A tryptophan on a β-strand stands out in the binding site of Arabidopsis probable plastid-lipid-associated protein 11 (PAP11). Leucines accompany it on the strands, while a helical stretch mixes phenylalanines with charged residues.

Target sequence: CSIFANPAQRAKRKLLELISEEDRGLRTQKDPKKRDEIVNAIESMTVIGRSSITTDDSLSATWRLLWTTEKEQLFIIEKAGLFGTTAGDVLQVIDVNKRILNNVITFPPDGVFFVRSDIDIASPQRVNFRFNSAVLRGKNWELPLPPFGKGWFENVYMDGEIRVAKDIRGDYLIVDRAPYNWTESFV

Starting 95-residue minibinder: SPETYLEQAKELLREAIELARQAVELDRAGNYQEALDLYFQAIWKLLRALFELELALEQETDPSRREQLERLIKELEDKILEYFERARQLRELLS

All structures and all effects of sequence changes described here were inferred by computation, not measured.

In the starting model, binder Phe40, Trp44 and Arg91 met the target's strands. Binder Ile43, Leu47, Ile80 and Phe84 surrounded target Phe83, and three binder glutamates paired with target Lys71 and Lys79. Each design was built on the best one so far, called the template.

## Design 1: F40L+W44L+E77V

On binder helix 2, Phe40 and Trp44 rested against target Leu143 and Leu145, respectively. On helix 3, Glu77 formed a salt bridge with target Lys79. The variant was predicted to be a far weaker binder than the template. It could not be placed reliably on the target. Shrinking two aromatics and removing a charge pair probably cost too much, though their shares could not be separated.

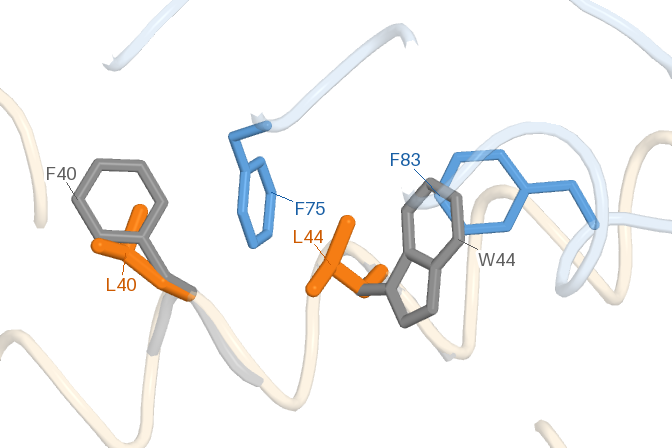
W44L and F40L near target Phe75 and Phe83, with the old binder laid onto the new pose (old side chains gray, new ones orange, target residues blue). Throughout, dashed lines are the polar contacts of just the one model drawn; a bond that most other predictions lack is treated as absent in the text.

## Design 2: I17K+L47F+R91E

Binder Leu47 on helix 2 touched target Phe83, Arg91 on helix 3 touched target Trp141, and Ile17 on helix 1 had no consistent partner. The modelled interface became far stronger, and this design became the template.

Phe47 reached target Phe75, Ile76 and Lys79 as well as Phe83, suggesting that the larger ring filled a hydrophobic space better. Glu91 lay against target Asn140 and Trp141 and hydrogen-bonded to the latter. Either or both could explain the gain.

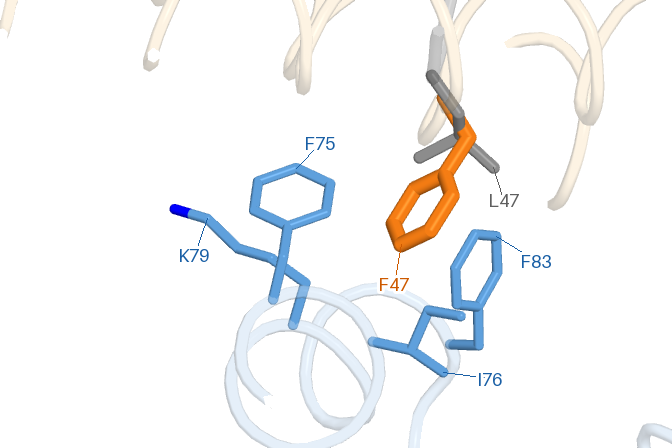
L47F among target Phe75, Ile76, Lys79 and Phe83.

## Design 3: Q41A+F51Q

On binder helix 2, Gln41 grazed target Leu143, while Phe51 lay across target Lys71, Glu72 and Phe75. The pair of substitutions was predicted to be highly detrimental to binding. No dependable pose emerged. Trading the well-packed ring for a polar amide seemed the likelier cause.

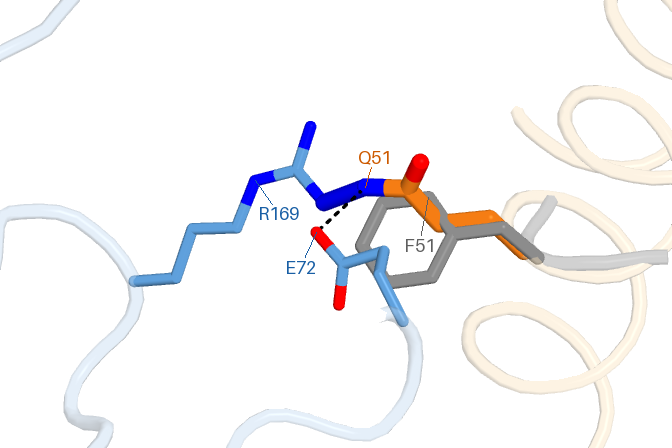
F51Q with target Glu72 and Arg169, the old binder overlaid on the new pose.

## Design 4: Q41Y+I43M+F51V+E58Y

Besides Gln41 and Phe51, this design replaced two more helix 2 residues: Ile43, which touched target Phe83, and Glu58, which paired with target Lys71. In silico, it looked like a large downgrade.

The binder shifted, with Tyr41 reaching target Pro146 and Pro147, and Tyr58 reaching target Lys30. Val51 lost target Glu72, Met43 had no lasting contact, and binder Trp44 left target Phe113 and Leu145. The new contacts apparently could not replace the original packing and salt bridge.

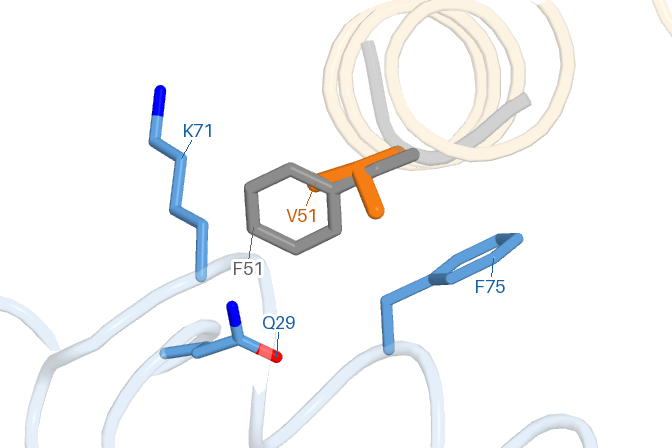
F51V with target Gln29, Lys71 and Phe75, the old binder overlaid on the new pose.

## Design 5: L26E+D37L+L81R+L93K

Binder Asp37 on helix 2 brushed target Leu143, and Leu81 on helix 3 met target Leu82. Leu26 and Leu93 lay outside the interface. Predicted binding was slightly stronger than in the template, and all four substitutions were carried forward.

Leu37 lightly contacted target Trp141, Glu142 and Leu143, and Arg81 retained target Leu82. Binder Leu36 gained target Trp141, Ile80 gained target Leu82, and Glu91 traded packing against target Asn140 for a hydrogen bond to the Lys139 backbone. These small adjustments may have added up.

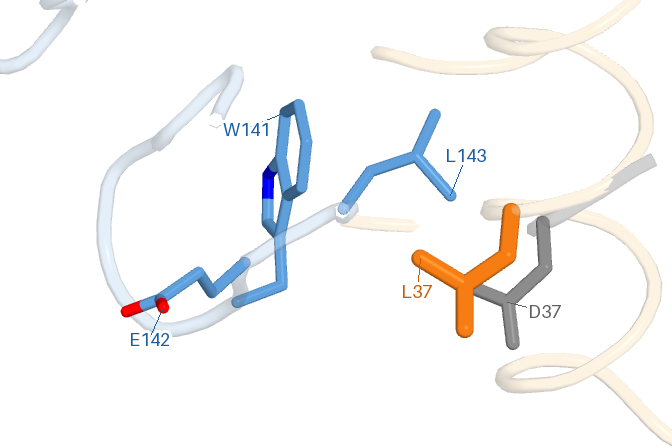
D37L beside target Trp141, Glu142 and Leu143.

## Design 6: R48M+F84L

Binder Arg48 on helix 2 had no regular partner, while Phe84 on helix 3 leaned on target Phe83. The computed interface was about as stable as before, so the template stayed. Leu84 preserved the contact, and binder Arg88 gained a hydrogen bond to the target's Phe83 backbone. A ring seemed dispensable at position 84.

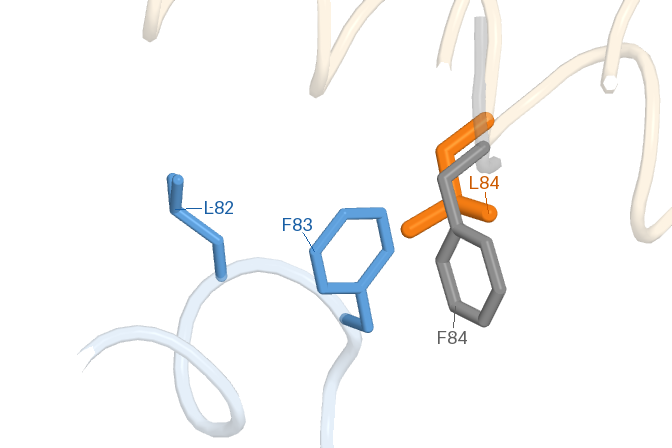
F84L beside target Leu82 and Phe83.

## Design 7: E54Q+F84L

Here F84L accompanied a change to binder Glu54 on helix 2, which touched target Phe75 and paired with Lys79. The variant was essentially no different from the template in predicted binding and was not kept. Gln54 lost the salt bridge but still met target Phe75, and Leu84 again met Phe83. That charge pair may have contributed little.

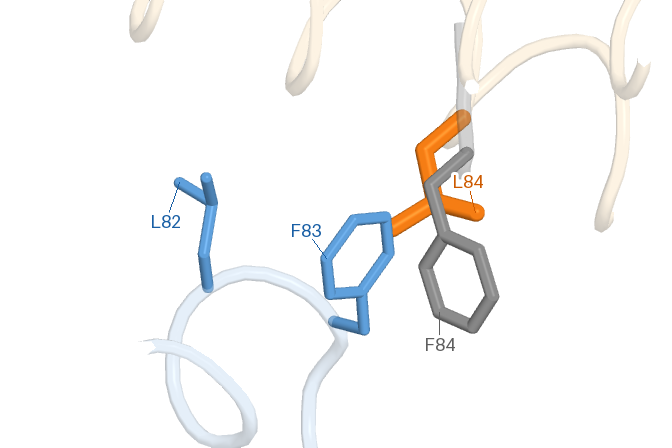
F84L with target Leu82 and Phe83.

## Design 8: R48M+F84M+R88Y

Of these binder residues, only Phe84 steadily touched the target in the template, at Phe83. Arg88 sat one turn further along helix 3. Under these substitutions the modelled interface grew stronger, giving a new template.

Met84 kept target Phe83 and Tyr88 hydrogen-bonded to its backbone, although binder Ile80 lost contact with it. Met48 found no partner, so the benefit probably came from the flexible methionine at 84, the tyrosine at 88, or both.

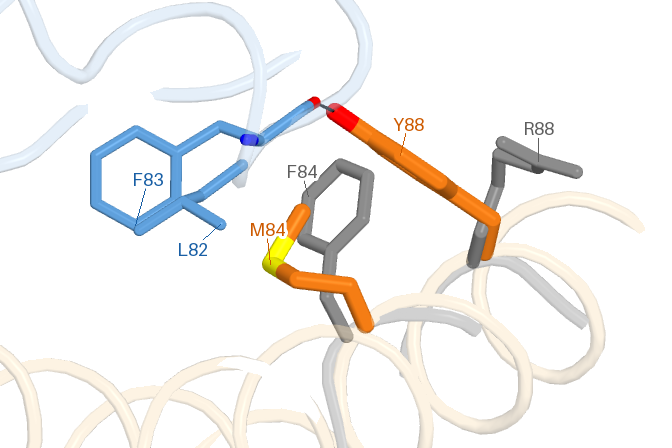
F84M and R88Y beside target Leu82 and Phe83.

## Design 9: W44Y

Binder Trp44 lay against Phe113 and Leu145 on the target's strands. W44Y was predicted to be neutral for binding and was not adopted. The smaller ring kept only Leu145, but binder Leu37 and Phe40 gained target Leu143 and Leu136, respectively, perhaps compensating.

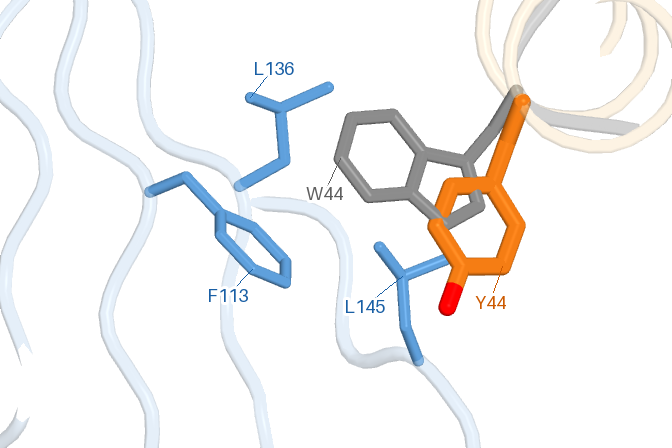
W44Y with target Phe113, Leu136 and Leu145.

## Design 10: F51K

Binder Phe51, which covered target Lys71, Glu72 and Phe75, was now changed alone. The computed result looked like a downgrade. Lys51 formed a salt bridge with target Glu72 and still touched Phe75, but lost Lys71. The charge pair was apparently worth less than the ring's broad nonpolar face, consistent with the earlier designs carrying glutamine or valine here.

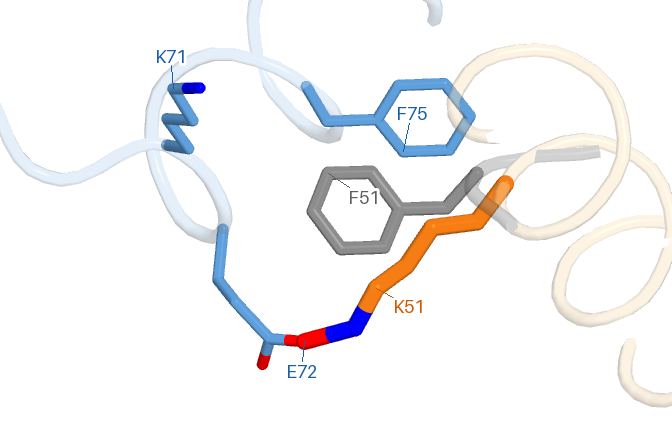
F51K with target Lys71, Glu72 and Phe75.

## Design 11: L55E

Binder Leu55 on helix 2 only skimmed target Lys71. With L55E, binding was expected to be about as strong as in the template, which was retained. Glu55 did form a salt bridge with Lys71, but such pairs often barely repay the cost of shedding water, which may explain the result.

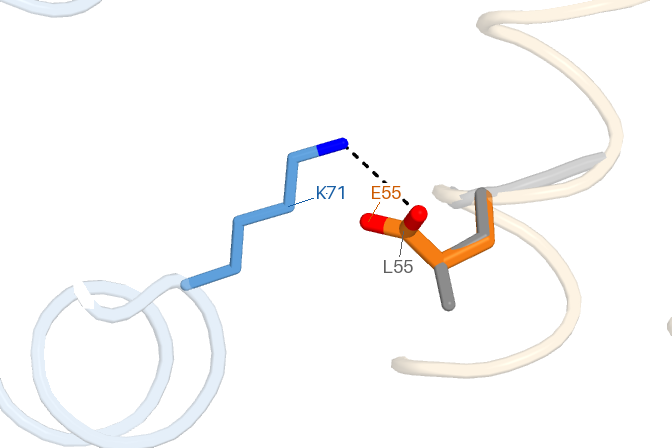
L55E beside target Lys71.

## Design 12: M48R+M84L+Y88W

Binder Met84 touched target Phe83, Tyr88 hydrogen-bonded to its backbone, and Met48 had no partner. The resulting interface was predicted to be less stable.

Leu84 and Trp88 both contacted target Phe83, and Arg48 grazed target Phe148. However, the hydrogen bond disappeared, as did binder Ile80's contact with target Leu82, and new polar contacts from binder Glu92 and Ser95 did not compensate. Because leucine had been tolerated at 84, losing the tyrosine hydroxyl was a plausible cause, though not an isolated one.

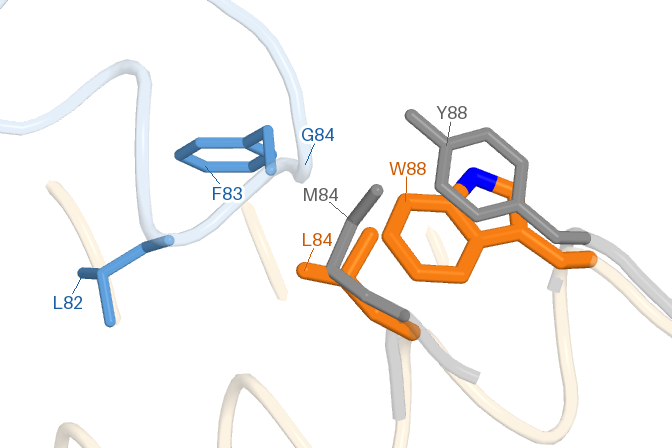
Y88W and M84L near target Leu82, Phe83 and Gly84.

## Design 13: L38K+M48W

Neither Leu38 nor Met48, both on binder helix 2, touched the target consistently. The variant was predicted to be a stronger binder and became the template. Trp48 reached target Glu72 and Ile76, while Lys38 stayed out of contact. The large indole probably spanned a gap that methionine and arginine had left unfilled.

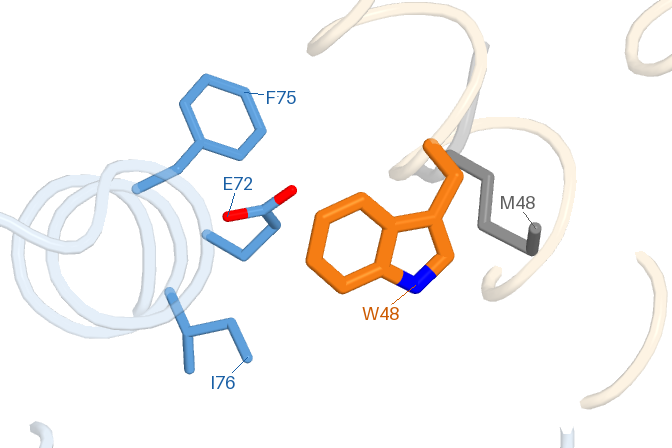
M48W with target Glu72, Phe75 and Ile76.

## Design 14: V24K+W48M

Binder Val24 on helix 1 lay outside the interface, whereas Trp48 rested on target Glu72 and Ile76. The modelled interface became weaker. Neither new residue engaged the target, which supported a role for Trp48, although V24K might also have disturbed the binder's fold.

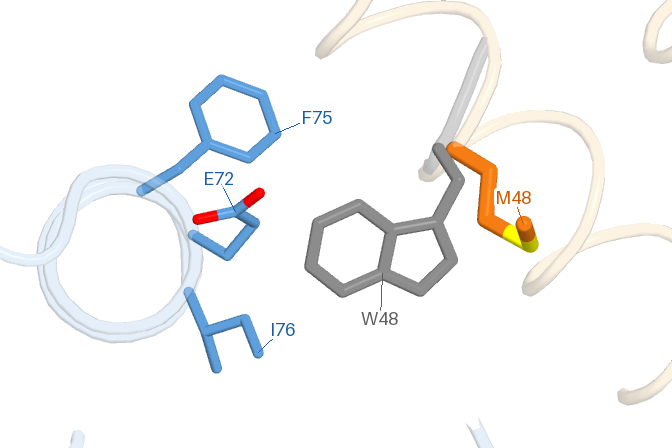
W48M with target Glu72, Phe75 and Ile76.

## Design 15: W44Y+K45E+L55E

In this template, binder Trp44 contacted target Phe113, Leu136 and Leu145. Its neighbor Lys45 had no partner, and Leu55 skimmed target Lys71. The combination was predicted to be neutral for binding and was set aside. Tyr44 lost only Leu136, and Glu55 again paired with Lys71, echoing the even trades that these two substitutions had seemed to make singly.

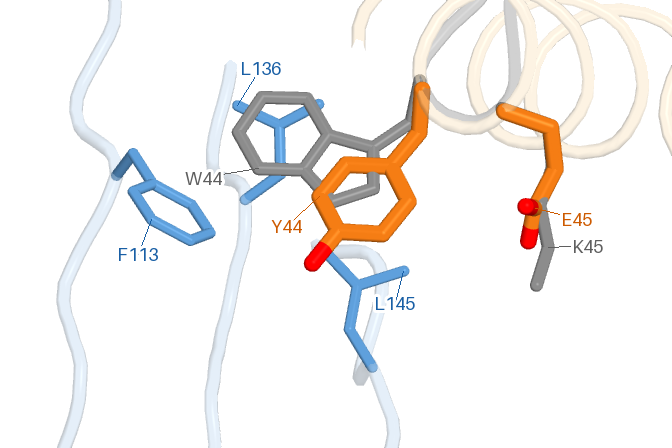
W44Y and K45E near target Phe113, Leu136 and Leu145.

## What the predictions favored

Design 13 was the best overall, with a confidently modelled interface and far better predicted binding than the start. It carried I17K+L26E+D37L+L38K+L47F+R48W+L81R+F84M+R88Y+R91E+L93K.

Final sequence: SPETYLEQAKELLREAKELARQAVEEDRAGNYQEALLKYFQAIWKLFWALFELELALEQETDPSRREQLERLIKELEDKIREYMERAYQLEEKLS

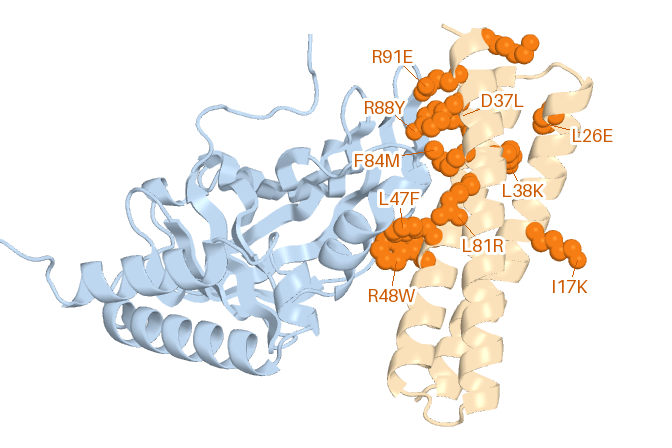
The final complex, with the target pale blue, the binder pale orange and side chains that differ from the start as orange spheres.

The predictions favored large aromatics on binder helix 2, with Phe47, Trp48 and Phe51 covering the target's helical surface between Lys71 and Phe83. Facing the strands, they favored keeping Phe40 along with tryptophan or tyrosine at 44. On helix 3, the preferred combination was a hydrophobic residue such as methionine at 84, Tyr88 hydrogen-bonding to the target's Phe83 backbone, and Glu91 hydrogen-bonding to target Trp141. Most of these preferences were inferred from grouped substitutions.

Adding a salt bridge at binder position 55 or removing one at 54 appeared to matter little. The predictions argued most directly against replacing Phe51. They also disfavored designs that gave up Trp48 or Tyr88, or that shrank positions 40 and 44 to leucine while removing Glu77.